Student: The target is a Nudix hydrolase domain-containing protein from candidate-phyla bacteria. What is the site like?

Tutor: It is mostly a face of β-strands, bordered by loops that include the N-terminal stretch. All structures and binding effects here are computed, and none is measured.

Student: The target's sequence is: MEIMNTTILIIGVVKKDNQVLLRKKLPGAGPYKELWYLFGGKIELEKEAPEEIIQKTIKEQAGIDVKMTQRFGWDTEIKPNEQGVETFYLYLDTLCEYISGELKPGPGIFYLEWADIEKLREYKLNPPSKKLFRRIGYLKD

The starting minibinder, our first reference, is: SKIEKKIEAGEKVIDKAVDKAAKKYGLSKKEKKQVQKILKVLLRFGGGDVPEDDLEELAEILAEFFGAKDPKNPGSQKALEKKVDKFVKKMIK

Backbone model:
Amino acid sequence: MEIMNTTILIIGVVKKDNQVLLRKKLPGAGPYKELWYLFGGKIELEKEAPEEIIQKTIKEQAGIDVKMTQRFGWDTEIKPNEQGVETFYLYLDTLCEYISGELKPGPGIFYLEWADIEKLREYKLNPPSKKLFRRIGYLKD
Amino acid sequence: SKIEKKIEAGEKVIDKAVDKAAKKYGLSKKEKKQVQKILKVLLRFGGGDVPEDDLEELAEILAEFFGAKDPKNPGSQKALEKKVDKFVKKMIK
């Protein structure tokens, strides 16, 4: 009946040396699970430059300057959005190399942490991030 | 720039391919616009280096996906999603 909602996100794996930057969106009150996420910026207009969107998003959410240097590919997911509306998600996955700045959590960011790539299995990653890390070889399990 | 010229050329291929696929799968104007947007975003993300045949095939795949009128058949949606994922990985080395 209704047209399926679509959300396009450019995803940034923020890398500094042998570490990647992870974030928590909300206060983790749950006793058993803490989910960690990557960074994602919405692409609203088809003429927006993906690299500018993700670099701006990471500056806003983490306070640091990064450069998008590589495209990993893309992925899709169909799931309800925050309002319960079935949504087609398109993920455009990128590598964003750290340039400068100190971590400063932005709006909606509870916590930021540099995670050693060799220890990523110790983090409770949200499913799309886990899938991406496995695909690019950062997560071996 | 040369990248912008590639993108402009690809956008023309997209418009033509989506018009054809939208008629084939009975897309509404809104569904057609969604397919166009997705393809144009992918084209720009790929720097304009998406072959015309791949854009045409992906337009048909996406139009079939968004034109599916049976929301109770999640297996069909997942099969189409898998086909799209495989095709896109080919497009973005």
């Amino acid at each position: 009946m209704e047209i399926m909602n679509t959300t396009i996100l450019i995803i940034g794996v923020v890398k500094k040396d042998n570490q990647v930057l992870l974030r928590k969106k909300l206060p983790g009150a749950g006793p058993y699970k803490e989910l960690w996420y990557l960074f994602g910026g919405k692409i609203e207009l088809e003429k927006e430059a993906p690299e500018e969107i993700i670099q701006k998003t990471i500056k806003e959410q983490a306070g640091i300057d990064v450069k998008m240097t590589q495209r990993f590919g893309w992925d899709t997911e169909i799931k309800p959005n925050e309002q319960g509306v079935e949504t087609f998600y398109l993920y455009l996955d990128t590598l964003c190399e750290y340039i400068s700045g100190e971590l400063k959590p932005g709006p909606g960011i509870f916590y930021l942490e540099w995670a050693d790539i060799e220890k990523l299995r110790e983090y409770k990653l949200n499913p799309p991030s886990k899938k991406l890390f496995r695909r690019i070889g950062y997560l071996k399990d | 720039s040369k990248i912008e010229k590639k993108i402009e050329a690809g956008e023309k291929v997209i418009d033509k391919a989506v018009d054809k696929a939208a008629k084939k799968y009975g897309l509404s104007k809104k569904e057609k616009k969604q397919v166009q947007k997705i393809l144009k975003v992918l084209l720009r993300f790929g720097g304009g280096d998406v072959p015309e045949d791949d854009l045409e095939e992906l337009a048909e795949i996406l139009a079939e996906f968004f034109g599916a009128k049976d929301p109770k058949n999640p297996g069909s949606q997942k099969a189409l999603e898998k086909k799209v994922d495989k095709f896109v990985k080919k497009m973005i080395k």

Round 1 is I38→L/V84→Q. Binder I38 rests on target T6 and F88, and binder V84 on target W74. Would this variant be predicted to beat the reference?

Tutor: Probably not; they'd be about even, so the reference stays. The leucine meets target I8, F88 and L90, while the glutamine keeps W74 and hydrogen-bonds to target T76 and R135. Binder K37 loses its backbone bond, so gains and losses may cancel.

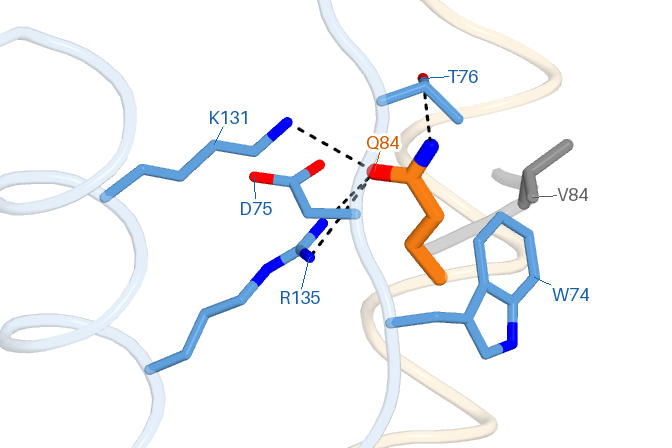
V84→Q near target W74, T76 and R135, with the old binder overlaid on the new pose; close-ups show old side chains gray, new ones orange and target residues blue. These views use one predicted model apiece and draw its polar contacts as dashes; a bond that most other predictions lack is treated as absent in the text.

Student: Binder K37 lies against target I8 and hydrogen-bonds to the backbone of target E44. How is predicted binding affected by K37→Q?

Tutor: Negatively. Glutamine gives up both contacts and touches target L45 instead. Shorter and uncharged, it probably serves this backbone less well.

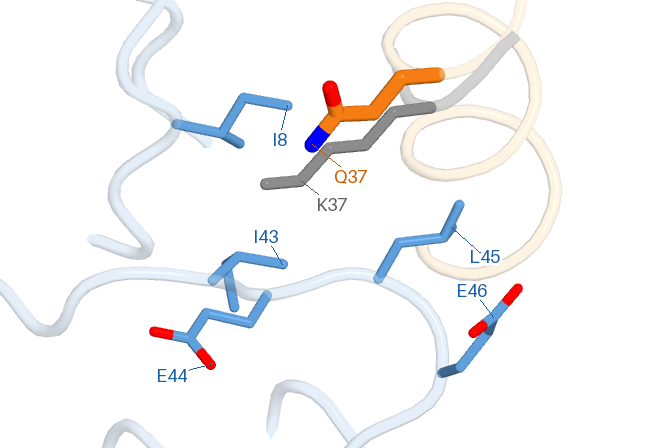
K37→Q with target I8, E44 and L45.

Student: Next is I38→G/F65→L. Binder I38 covers target T6 and F88, and binder F65 meets target M4, I78 and F88. Is modelled binding better, or not?

Tutor: Not. It's far worse, and no reliable complex emerges. Both mutations remove hydrophobic bulk around target F88, and glycine may also loosen the helix.

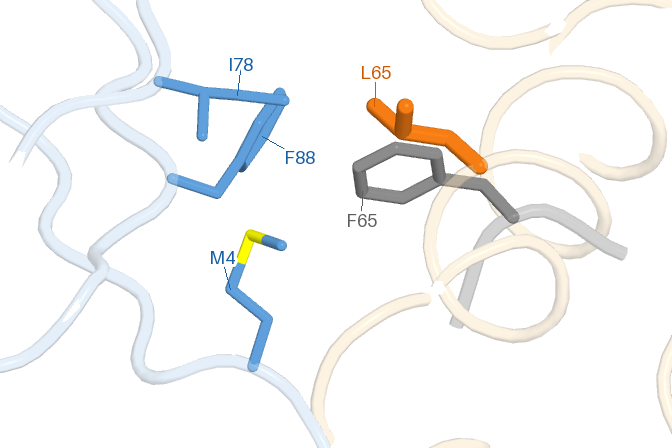
F65→L with target M4, I78 and F88.

Student: Binder V41 nestles against target I8, I43 and E46. What's the predicted verdict on V41→F: help, hindrance or neither?

Tutor: A large hindrance, leaving the binder without a convincing placement. The space that fits valine is probably too tight for a ring.

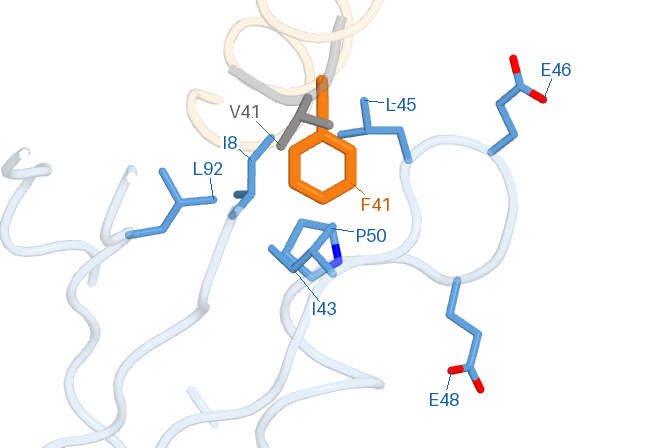
V41→F with target I8, I43 and E46.

Student: Binder L42 touches target W74 and L90, while binder F45 contacts target P50, R71, L92 and T94. Would L42→F/F45→E be expected to outdo the reference?

Tutor: Probably not; it would fall far short, with no trustworthy pose. A ring at 42 may crowd the strands, and a carboxylate at 45 may be costly to bury. Either could be responsible.

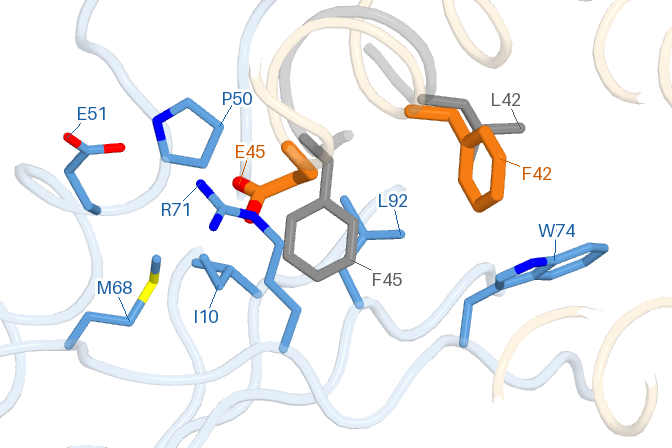
L42→F/F45→E with target R71, W74 and L92.

Student: What does K37→R/K69→D do to predicted binding? Binder K37 meets target I8 and the E44 backbone; binder K69, in a loop, has no lasting contact.

Tutor: It improves it, and this becomes the reference. Arginine keeps target I8 and hydrogen-bonds to the target's I43 backbone. Given the loss with glutamine, a long, positive hydrogen-bond donor seems to suit this position. The aspartate makes no lasting contact either, though it could contribute indirectly.

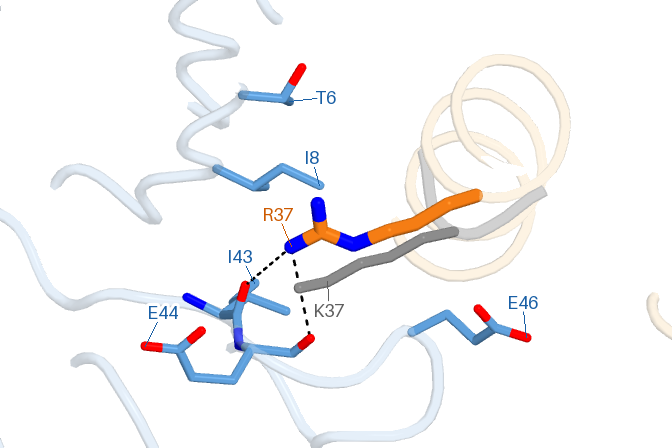
K37→R with target I8, I43 and E44.

Student: Now R44→Q/E81→W. Binder R44 lies against target K47, a like charge, and binder E81 grazes target I78. Is binding predicted to be better?

Tutor: No, worse. Glutamine bonds to the target's E46 backbone, and tryptophan reaches target T76, I78 and F88. But binder L58 leaves target W74 and binder F66 leaves target F88, so the new ring may displace useful packing.

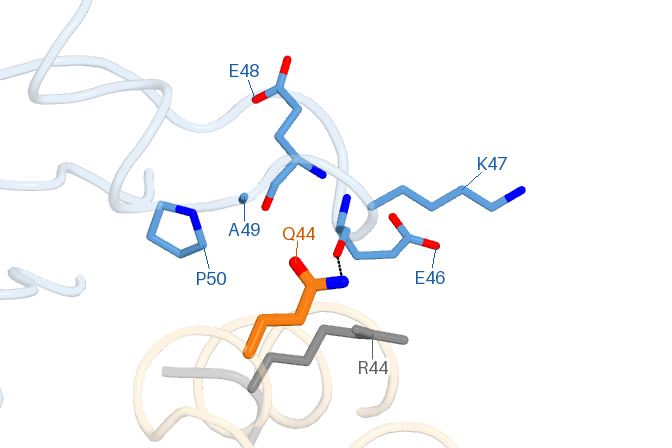
R44→Q with target E46, K47 and P50.

Student: R37→I/L42→E replaces the binder arginine bonded to target I43 and the leucine on target W74 and L90. Help or hindrance, as modelled?

Tutor: A large hindrance. Isoleucine only brushes target L45, and its side chain cannot hydrogen-bond. Glutamate forms a salt bridge with target R71, which apparently cannot repay the lost bond and hydrophobic packing.

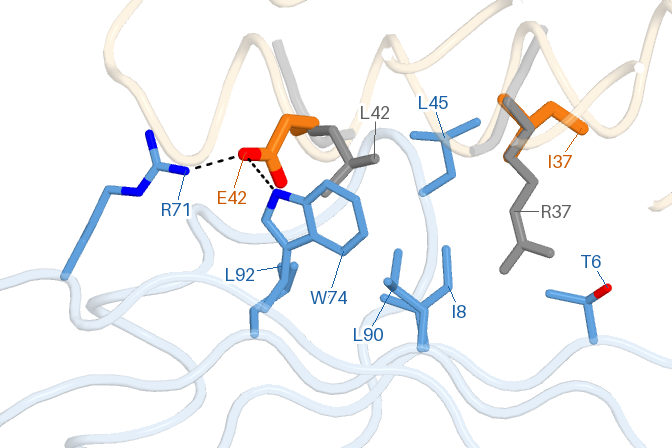
R37→I/L42→E with target L45, R71, W74 and L90.

Student: Would L42→I/F45→Y/G46→E be predicted to beat the reference? Binder L42 meets target W74 and L90, binder F45 now covers target I10, R71, G73, L92 and T94, and binder G46 has no regular partner.

Tutor: Most likely, yes, and all three carry forward. Isoleucine keeps the leucine's partners. Tyrosine retains a ring on the strands and adds hydrogen bonds to the backbone of target G73 and D93, while glutamate skims target R71 and W74. The tyrosine's bonds are a plausible cause, but no variant isolates them.

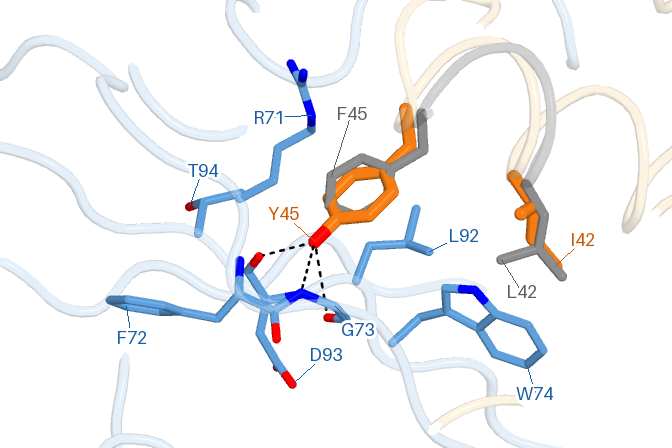
L42→I/F45→Y with target G73, W74, L92 and D93.

Student: Binder R44 contacts the target's E46 backbone, K47 and P50. Binder E46 skims target R71 and W74, and binder L62 rests on target F88. How does R44→D/E46→D/L62→D affect predicted binding?

Tutor: Negatively, and the pose shifts. Binder D46 bonds to target W74, but D44 only grazes target R71, D62 has no stable partner, and binder R37 loses its backbone bonds. Aspartate is probably too short at 44 and too polar at 62.

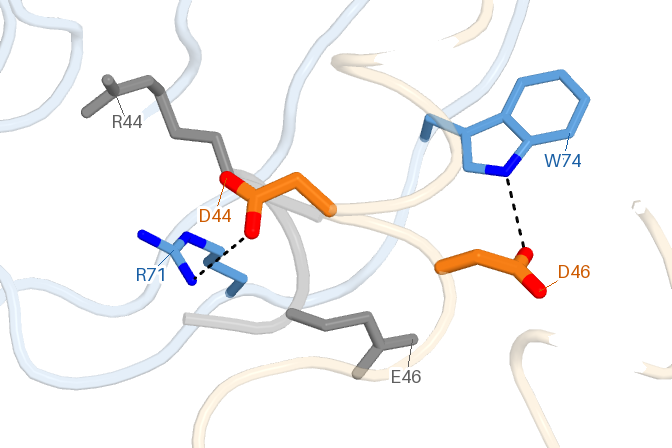
R44→D/E46→D with target R71 and W74, the old binder overlaid on the new pose.

Student: Binder I92 makes glancing contact with target F72, G73 and R135. Is modelled binding better after I92→Y, or not?

Tutor: Better, yes, making this the reference. Tyrosine settles against target G73 and W74. Glycine leaves the strand surface open, and the larger, flat ring probably covers what isoleucine could hardly reach.

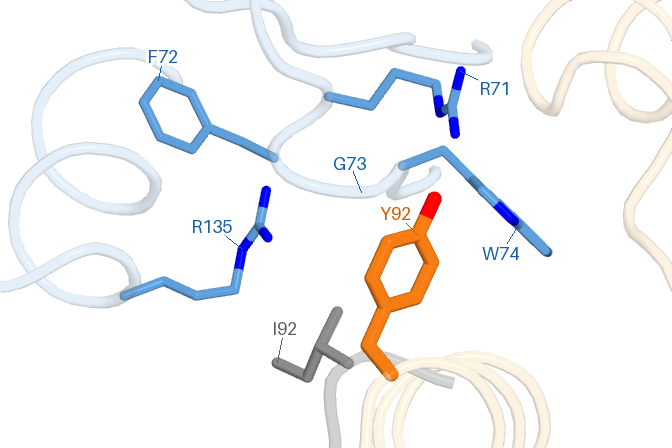
I92→Y with target F72, G73, W74 and R135.

Student: Binder Y45 lies on target I10, R71 and L92 and bonds to the target's G73 and D93 backbone. What's the computed verdict on Y45→W?

Tutor: Neither help nor hindrance, really, so tyrosine stays. Tryptophan keeps the G73 bond and spreads onto target L45, P50 and T94. The D93 bond and binder R37's backbone bonds disappear, perhaps offsetting that coverage.

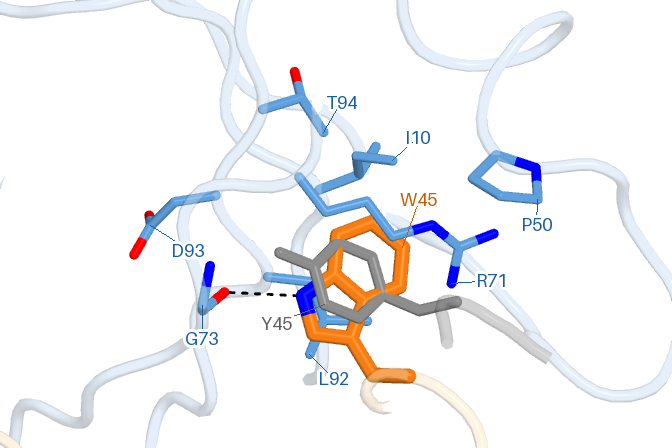
Y45→W with target I10, P50, G73, D93 and T94.

Student: Y45→E/K72→H changes that same tyrosine, plus a binder loop lysine touching target M4 and E86. Would it be expected to beat the reference?

Tutor: Probably not; it would fall far short. Histidine keeps the lysine's partners and bonds to target E86. Glutamate loses target I10 and the bonds to G73 and D93. Both variants with glutamate here fare badly, suggesting a need for a ring, although each carries another mutation.

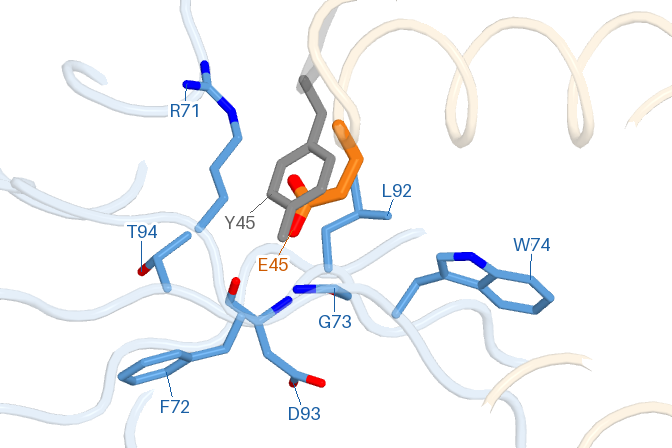
Y45→E with target R71, G73, L92 and D93.

Student: Binder K30 grazes target I3, binder I38 covers target T6 and F88, and binder F65 meets target M4 and I78. How does predicted binding respond to K30→V/I38→Q/F65→A?

Tutor: Negatively. Valine sits against target I3, but glutamine keeps only F88, alanine loses touch, and binder Q34 loses its bond to target T6. As in round 3, reduced hydrophobic packing from 38 and 65 is a likely cause.

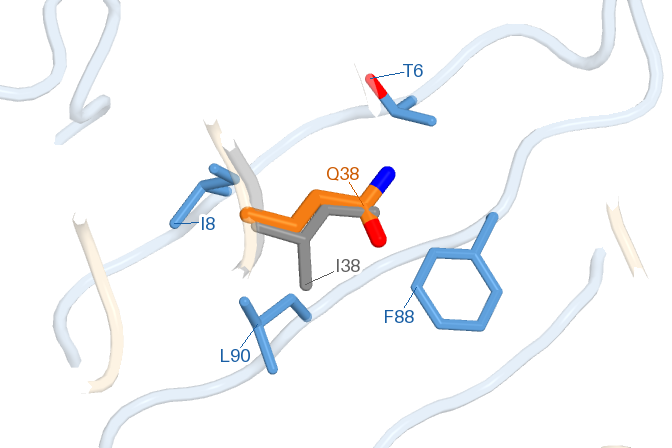
I38→Q with target T6, I8, F88 and L90.

Student: Binder V88 touches target W74. Is computed binding better after V88→T?

Tutor: Not better; essentially unchanged, so valine stays. Threonine has a similar shape and still touches W74, which may explain why its hydroxyl is tolerated.

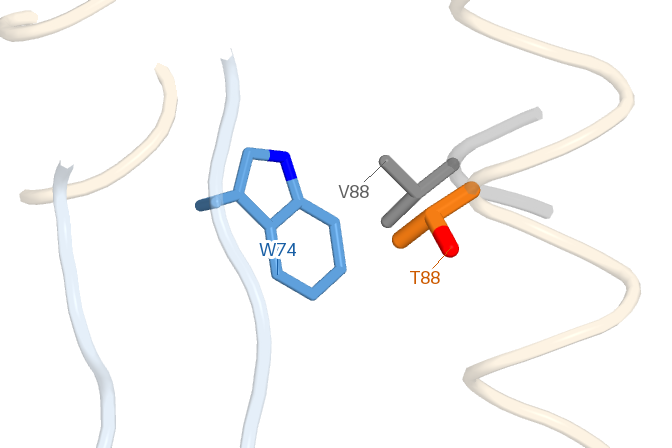
V88→T with target W74.

Student: Binder L58 also leans on target W74. Is L58→Y a predicted help, a hindrance or neither?

Tutor: A hindrance. Tyrosine still meets W74, and small contacts appear elsewhere, so the contacts don't explain the loss.

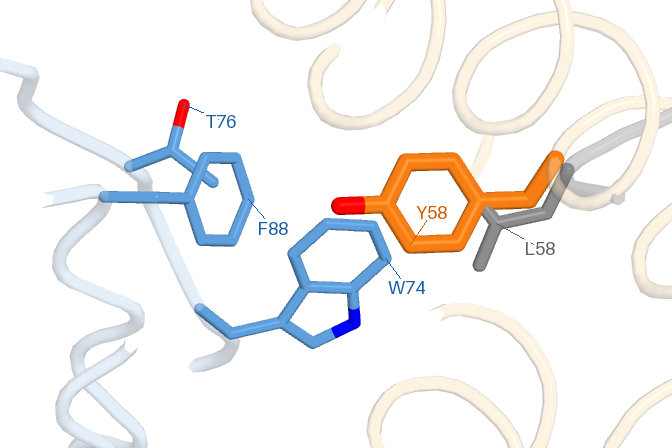
L58→Y with target W74, T76 and F88.

Student: Which design comes out best overall?

Tutor: The one from round 11, carrying K37→R/L42→I/F45→Y/G46→E/K69→D/I92→Y. It is predicted to bind far better than the start, with a confidently modelled interface in which binder E46 forms a salt bridge with target R71.

Its sequence is: SKIEKKIEAGEKVIDKAVDKAAKKYGLSKKEKKQVQRILKVILRYEGGDVPEDDLEELAEILAEFFGADDPKNPGSQKALEKKVDKFVKKMYK

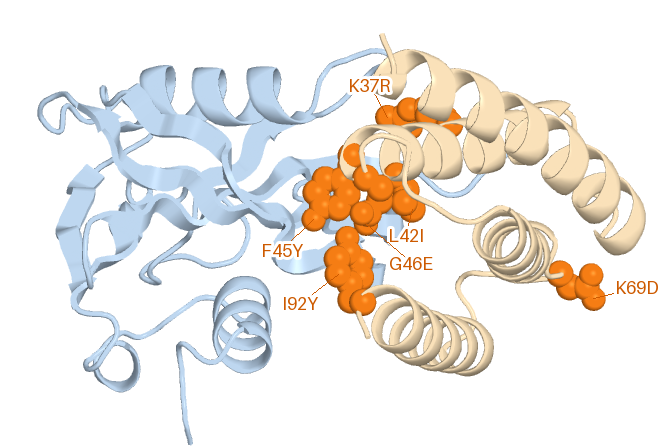
The final complex, with the target pale blue, the binder pale orange and side chains that differ from the start as orange spheres.

Student: So what does this target want from a binder?

Tutor: The predictions favor a helix laying modest aliphatic side chains on the strands: isoleucine or leucine at binder positions 38 and 42, and valine at 41. They favor an aromatic at 45, with tyrosine or tryptophan also bonding to the target's G73 backbone. Along the target's 43–47 loop, they favor long, positive side chains at binder 37 and 44, and arginine at both in the best design.

On the other helices, they favor tyrosine at binder 92 against target G73 and W74, and keeping binder L58, L62 and F65 over the patch formed by target W74, F88, I78 and M4. Binder 88 accepts valine or threonine.

They disfavor rings at binder 41 and 58 and, judging from combined mutations, acids at 42, 44, 45 and 62 or small side chains at 38 and 65. A new salt bridge or hydrogen bond is not expected to make up for giving away that packing.